# Fitting a minibinder to an HxlR family regulator

A tyrosine sits on one helix of this binding site, offering both an aromatic ring and a hydroxyl group. The rest of the site mixes leucines, isoleucines and alanines on helices with loops that carry charged side chains. The target is an HxlR family transcriptional regulator from Bacteroidales, and the binder is a 69-residue helical minibinder.

Target sequence: MNRTTIEDAVFPDCPIRNIMARISDKWSLLVIYTLDKSEKEPVRFKELQRQIPDISQKMLTVTLRTLEEDGYVTRTIYPEVPPRVEYSLTERAKSLLPHINSLIGWALENAGAIIKDRKEANRR

Starting binder: SPTYVQRQLPVLERAYRRHPEDEKLRKLYEAIKAKAEAGIDDLLSHLFVAQFQHRAKELEKERARRAAQ

The two are predicted to dock like this:
Amino acid sequence: MNRTTIEDAVFPDCPIRNIMARISDKWSLLVIYTLDKSEKEPVRFKELQRQIPDISQKMLTVTLRTLEEDGYVTRTIYPEVPPRVEYSLTERAKSLLPHINSLIGWALENAGAIIKDRKEANRR
Amino acid sequence: SPTYVQRQLPVLERAYRRHPEDEKLRKLYEAIKAKAEAGIDDLLSHLFVAQFQHRAKELEKERARRAAQ
């Protein structure tokens, strides 16, 4: 998947919009959420993939790379044969989680009404 | 083809029926069902399913713990 930054076109040098764009895809916040809820940290790639239904290996690889680049996830390589690779959340990602959880809670309280209003608007 | 949320709905319904008194699970199920009926497969759809599965797992752990006492 190719992630396009907000900087590419209309709003260059808007760091807030860039930050939001890089975590607004279907998978980024779900990966962060899943790592937070894992009973054991750090977590192996295949175990993380198993906990996120429908994510492909390619998509998880790309998502984890982006999260690592932005300092949300730490990738740890253990020098075994073959090498073992595991992932964990950084303090930056942990500081983001309360905001994610608050947004989910708001969405849960409002999702029904929003969908109902959308259906009513489309009926006309 | 059916969305992820649409494919999950029967499984979630079975878990929902096992815990009919839990308010959070009920709200999550209703929100997921609404998304599935609308054909919506967005980030919130996936987060709601993840939260549902986490809550259902916690309820099953509590049930198992009480059965072992």

All structures and binding effects here are model predictions, and experiments might show something different. Each mutant is made from the baseline, the best design so far, and compared with it. Replacements are always in the binder, and the starting design is the first baseline.

## 1. L47->M + A50->V

On binder helix 3, L47 rests against target L30 and I104, and A50 against target Y33. The mutant scores about level with the baseline and is not kept. M47 adds a contact with Y33, V50 stays on that ring, and binder Q51 gains a hydrogen bond to it, while binder Y4 leaves target D54. Extra contacts need not add up to a better design.

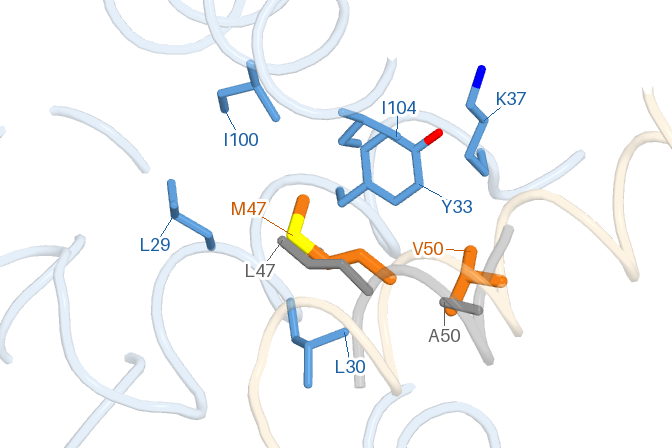
L47->M + A50->V near target L30, Y33 and I104, with old side chains in gray, new ones in orange and target residues in blue. Each close-up shows one of several predicted models, with close polar atoms joined by dashes; a bond that most other predictions lack is treated as absent in the text.

## 2. K27->F + A38->L

Binder K27, on helix 2, touches target L108 and forms a salt bridge with target E109, while binder A38 grazes target I115. Computed binding goes down. The mutant cannot be placed reliably on the target, so its contacts are unknown. Losing the charge pair or adding bulk could be responsible.

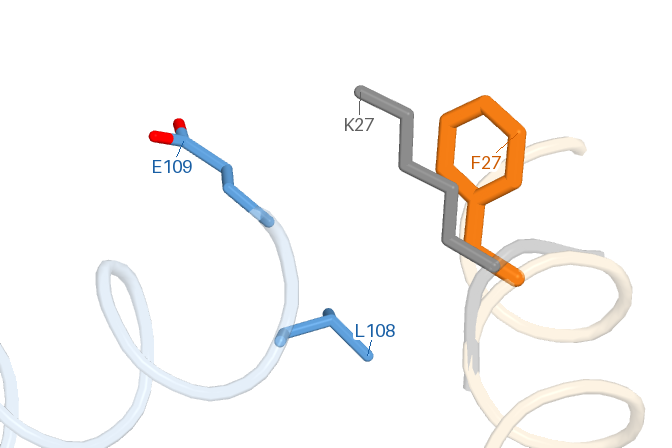
K27->F beside target L108 and E109.

## 3. F48->N + A50->S

F48 on binder helix 3 covers target I104, A107, L108 and A111, and binder A50 meets target Y33. This pair scores below the baseline, with no trustworthy bound structure to inspect. Polar side chains probably suit these mostly nonpolar surfaces poorly, though the two effects cannot be separated.

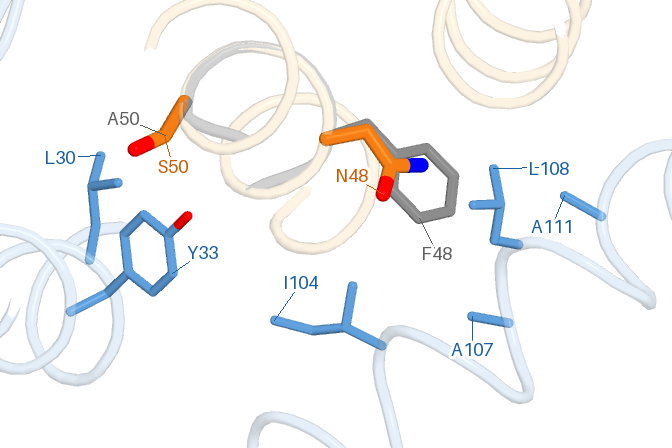
F48->N + A50->S laid onto the baseline pose, near target Y33, I104, A107 and L108.

## 4. L43->A

Binder L43, at the start of helix 3, lies against target K26 and L29. Predicted affinity is higher with alanine, and the mutant becomes the baseline. A43 keeps only the K26 contact, but binder L44 now reaches target I104 and binder L47 reaches target L29, although binder F48 leaves target A111. A smaller side chain here may let the rest of the helix settle more closely.

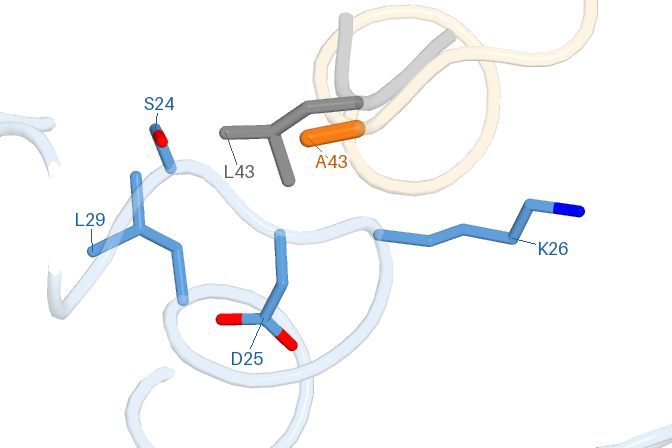
L43->A beside target S24, D25, K26 and L29.

## 5. H46->T + Q51->E

Along binder helix 3, H46 contacts target K26, W27 and L30, and Q51 contacts target Y33. Computed binding goes up, and both replacements join A43 in the baseline.

T46 hydrogen-bonds to the backbone of target K26 and still touches K26 and L30. E51 hydrogen-bonds to target Y33 and lies against target I104. On binder helix 1, Y4 takes over the contact with target W27 and Q8 reaches target P53, while some contacts elsewhere lapse. Threonine plausibly makes room for helix 1, and a carboxylate is a good acceptor for a tyrosine hydroxyl. Either or both could explain the gain.

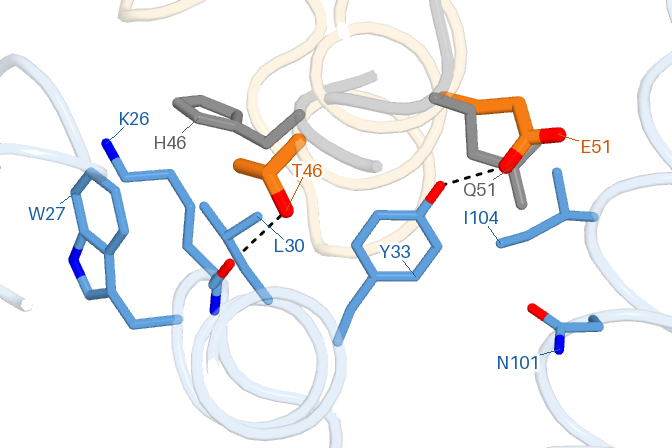
H46->T + Q51->E with target K26, W27, L30, Y33 and I104.

## 6. A34->L + K35->Y

On binder helix 2, A34 only brushes target I115, and K35 has no steady partner in this baseline. The mutant scores above the baseline, so both replacements are carried forward. L34 and Y35 both rest on target I115, Y35 also covers target A111, and binder Y4 gains target K26. Together the larger side chains probably bury more of the nonpolar patch around I115.

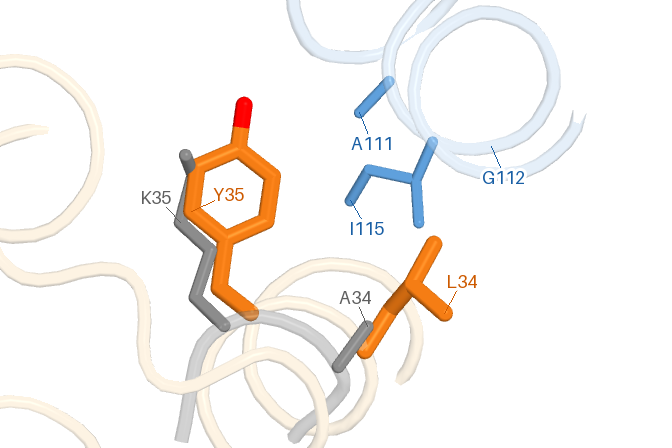
A34->L + K35->Y facing target A111, G112 and I115.

## 7. Q53->R

Binder Q53, on helix 3, makes no lasting contact with the target. Predicted affinity is essentially unchanged, and the baseline stands. R53 just reaches target P53, binder Q8 gains a hydrogen bond to target D54, and binder Y4 loses target K26. The position seems too peripheral to matter much.

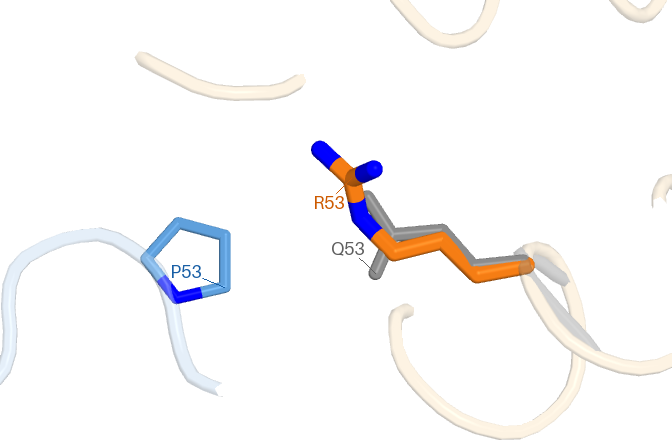
Q53->R near target P53.

## 8. Y4->F + E51->F

Binder Y4 lies against target K26, W27, P53 and D54. Binder E51 hydrogen-bonds to target Y33 and touches target I104. With two phenylalanines, computed binding goes down.

F4 keeps the same partners. F51 meets target Y33, N101 and I104 but cannot form the hydrogen bond, and binder T46 and L47 lose target L30 and Y33, respectively. This makes position 51 the likelier cause, without ruling out position 4.

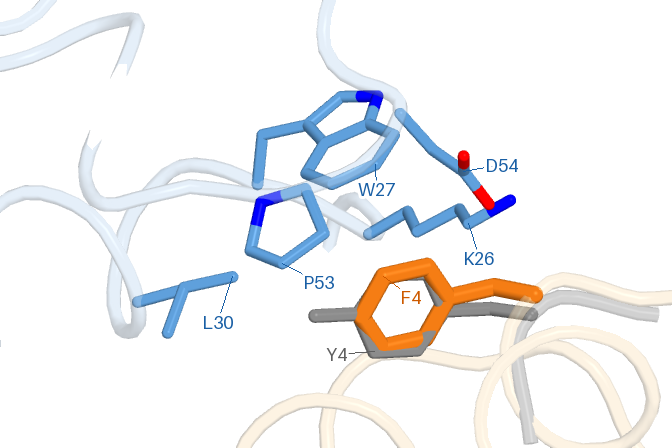
Y4->F among target K26, W27, P53 and D54.

## 9. A15->I

Binder A15 sits on helix 1 with no regular target partner. The mutant scores much like the baseline and is set aside. Isoleucine finds no partner either, which probably explains why its added bulk makes so little difference.

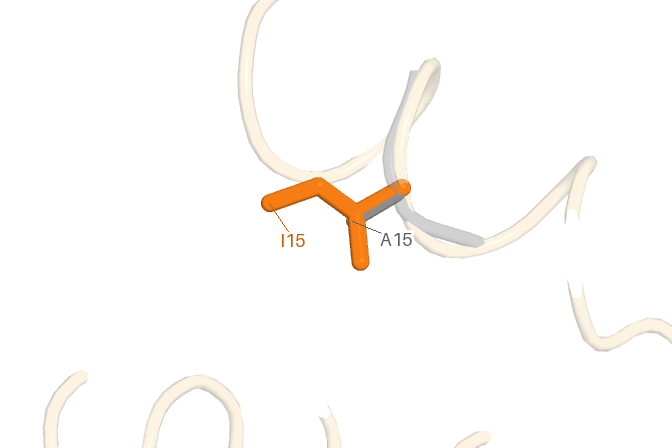
A15->I, with no target residue close enough to draw.

## 10. I40->E + L44->F

Binder I40, in the loop before helix 3, touches target I115, and binder L44 sits on target A107. Predicted affinity is lower. E40 forms a salt bridge with target R118 in place of the I115 contact, F44 touches target L103 as well as A107, and binder Y4 loses target K26. The charge pair may not repay the lost nonpolar contact, or the ring may be too bulky at position 44.

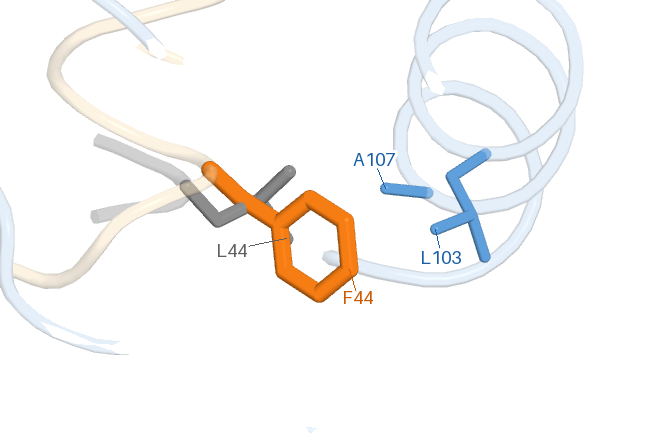
L44->F beside target L103 and A107.

## 11. L28->E + K57->M

L28 on binder helix 2 leans on target L108, and K57 on helix 3 skims target E39. The result scores below the baseline. E28 still meets L108, while M57 has no stable contact. Binder K27, T46 and F48 lose target L108, L30 and I104, respectively, although binder L47 gains L30. Holding a charged carboxylate against a leucine is one likely cost.

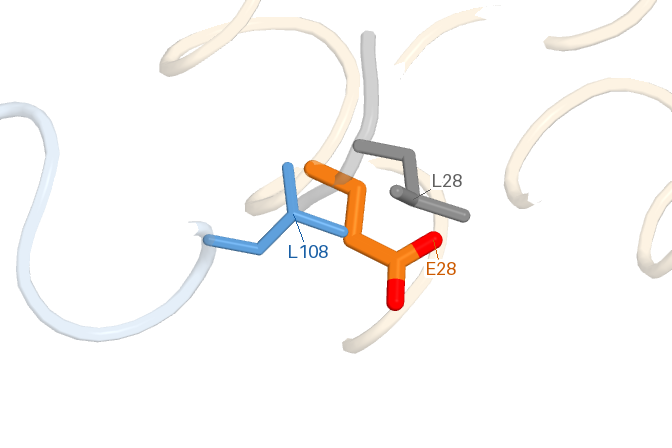
L28->E next to target L108.

## 12. R7->K + K61->E

Both binder residues form salt bridges, R7 on helix 1 with target D54 and K61 on helix 3 with target E39. Computed binding hardly moves, and the baseline is retained. K7 preserves its bridge, whereas E61 puts a negative charge near the negative E39. The tolerance suggests that this outer charge pair contributes little, perhaps because water screens it.

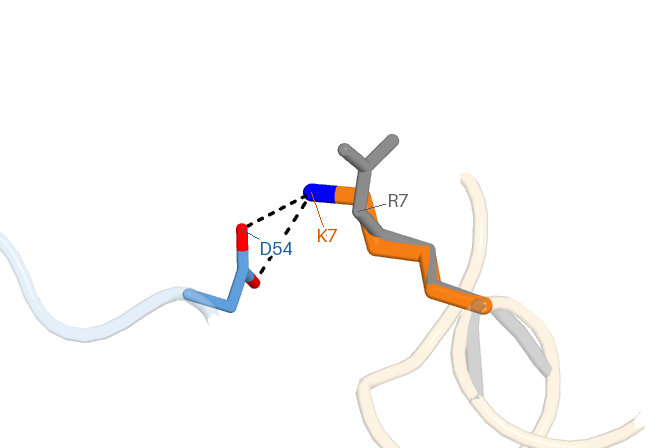
R7->K beside target D54.

## 13. D41->E + L47->Q

Binder loop residue D41 forms a salt bridge with target K26, and binder L47 nestles among target L29, Y33 and I104. Predicted affinity is far lower. E41 keeps the bridge. Q47 still touches Y33 and I104 but loses L29, and binder Y4, Q8 and T46 also shed contacts. Burying a polar amide in a nonpolar hollow is the likelier problem, which fits the earlier tolerance of methionine there.

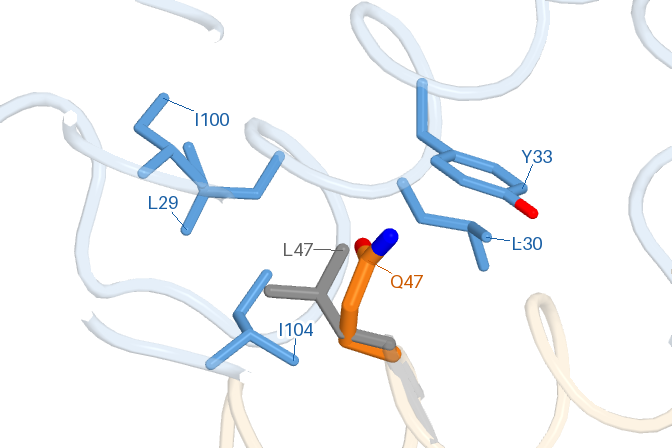
L47->Q among target L29, L30, Y33, I100 and I104.

## 14. L44->W + E51->Q

Binder L44 contacts target A107, while binder E51 touches target I104 and hydrogen-bonds to target Y33. This mutant scores far below the baseline. W44 lies on target L103 and I104 instead of A107, Q51 keeps its neighbors without the hydrogen bond, and binder L47 leaves Y33. The large indole may displace helix 3, compounding any cost of returning to glutamine.

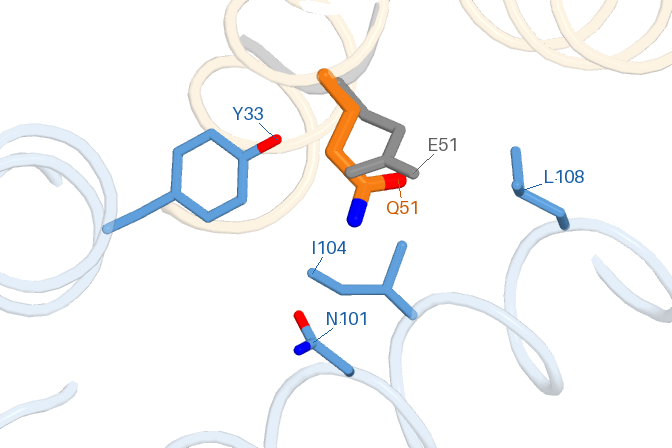
E51->Q with target Y33, N101, I104 and L108.

## 15. T46->I

Binder T46 hydrogen-bonds to the backbone of target K26 and touches target L30. Computed binding goes down with this single replacement. I46 contacts target K26, W27 and L30 but has no hydroxyl for the bond. Binder Y4 also loses K26 and W27, and binder Q8 loses target P53. Threonine therefore appears useful both for its hydroxyl and for the space it leaves helix 1.

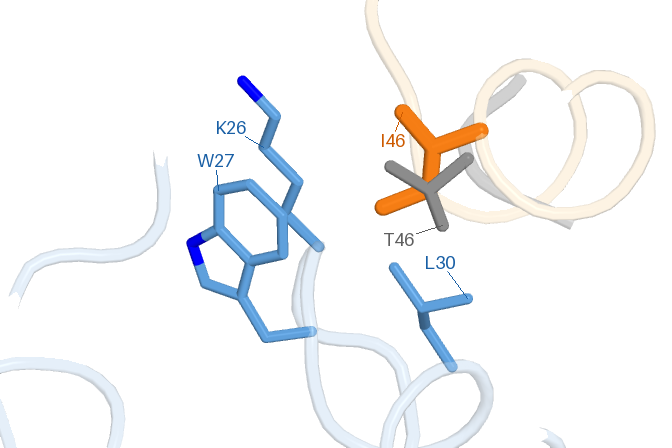
T46->I beside target K26, W27 and L30.

## 16. A43->G + E51->M

Binder A43 lightly touches target S24, D25 and K26, and binder E51 holds its hydrogen bond to target Y33. Predicted affinity is much lower. G43 makes only glancing contact, and M51 lies on target Y33 and I104 without the bond. That loss may matter, and flexible glycine may also loosen the start of helix 3.

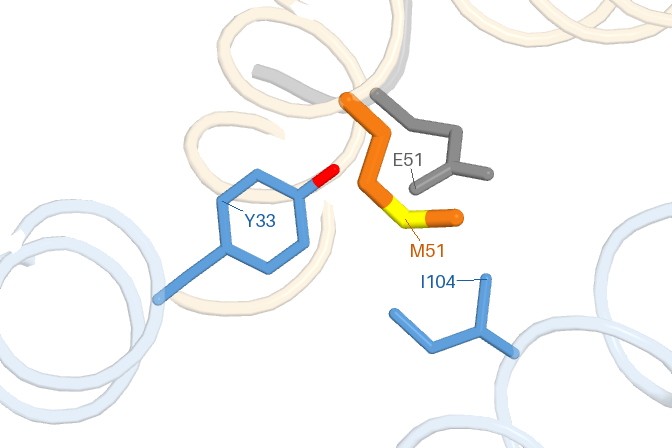
E51->M near target Y33 and I104.

## 17. Q8->E + D42->Y

Binder Q8 rests on target P53, and binder loop residue D42 grazes target K26. Computed binding goes down sharply. E8 nearly loses P53, Y42 finds no steady partner, and binder T46 and E51 leave target L30 and I104, respectively. Adding a negative charge near target D54 and removing one near K26 could both hurt, but the contacts do not readily explain so large a drop.

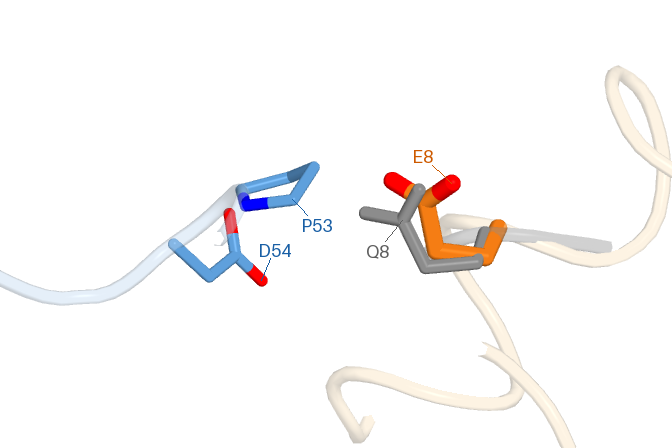
Q8->E near target P53 and D54.

## 18. T46->W + K61->H

Binder T46 bonds to the backbone of target K26, and binder K61 pairs with target E39. The mutant scores far below the baseline. W46 touches target K26, W27 and L30 without threonine's hydrogen bond, and H61 scarcely reaches E39. Binder D41 gains a backbone hydrogen bond to K26, but binder Y4 and Q8 lose the same contacts as with I46. Crowding at position 46 is the likelier cause, since an earlier mutant tolerates charge reversal at 61.

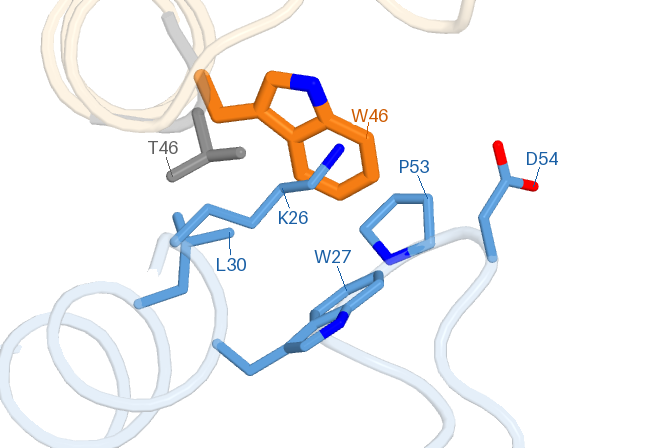
T46->W among target K26, W27, L30, P53 and D54.

## 19. A43->H + E51->Y

Binder A43 sits at the edge of target S24, D25 and K26, while binder E51 engages target Y33 and I104. Predicted affinity is far lower. H43 hydrogen-bonds to the backbone of S24, and Y51 hydrogen-bonds to target N101 instead of Y33. Meanwhile binder Q8, K27 and L47 lose target P53, L108 and Y33, respectively. The two larger residues probably make their new bonds at the expense of the overall fit.

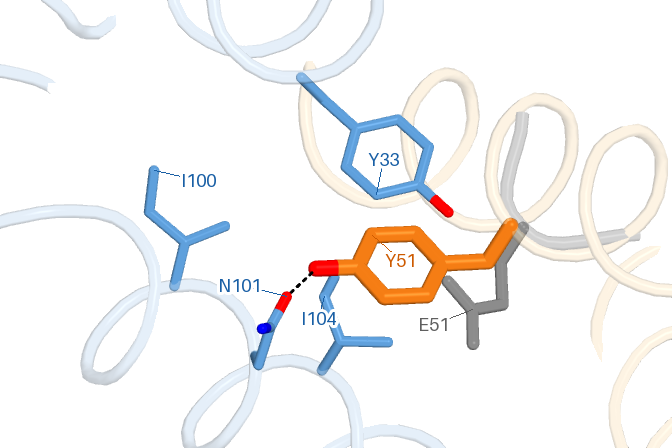
E51->Y with target Y33, I100, N101 and I104.

## The resulting design

The best design is mutant 6, which carries L43->A + H46->T + Q51->E + A34->L + K35->Y. It scores far above the starting binder, and its interface is predicted with confidence.

Final binder: SPTYVQRQLPVLERAYRRHPEDEKLRKLYEAIKLYAEAGIDDALSTLFVAEFQHRAKELEKERARRAAQ

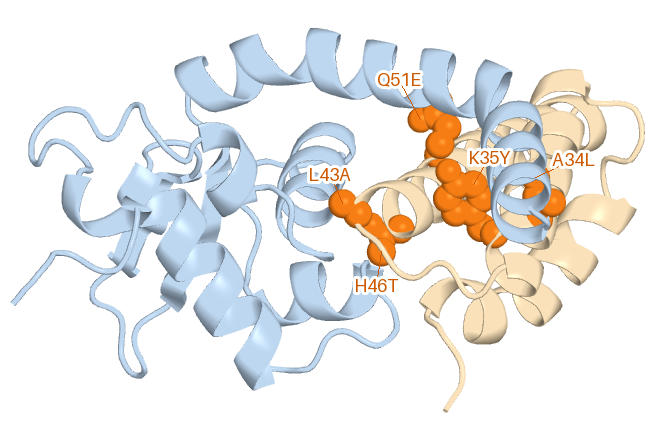
The final complex, with the target in pale blue, the binder in pale orange and the side chains that differ from the start as orange spheres.

## What this target wants from a binder

The predictions favor a nonpolar face on binder helix 3, with L44, L47, F48 and A50 covering target L29, Y33, I104, A107 and L108. On binder helix 2 and the following loop, L28 extends that face over target L108, and L34, Y35 and I40 gather around target I115. Mutants with polar residues at binder positions 28, 40, 47 or 48, or aromatic ones at 44, score below their baselines, although each carries a second replacement.

Near the target loop that holds K26 and W27, the predictions favor small side chains: alanine at binder position 43, and threonine at 46, which bonds to the target backbone and seems to leave room for binder Y4 and Q8. Single replacements support both choices. At binder position 51 they favor glutamate facing target Y33, though that evidence comes entirely from paired replacements.

The favored design also keeps salt bridges from binder D41 to target K26 and from binder R7 to target D54, while binder positions 15, 53 and 61 appear more forgiving. The changes to avoid, by these predictions, are those that bury polar groups without partners, add bulk near the start of helix 3, or give up the hydrogen bonds of binder T46 and E51.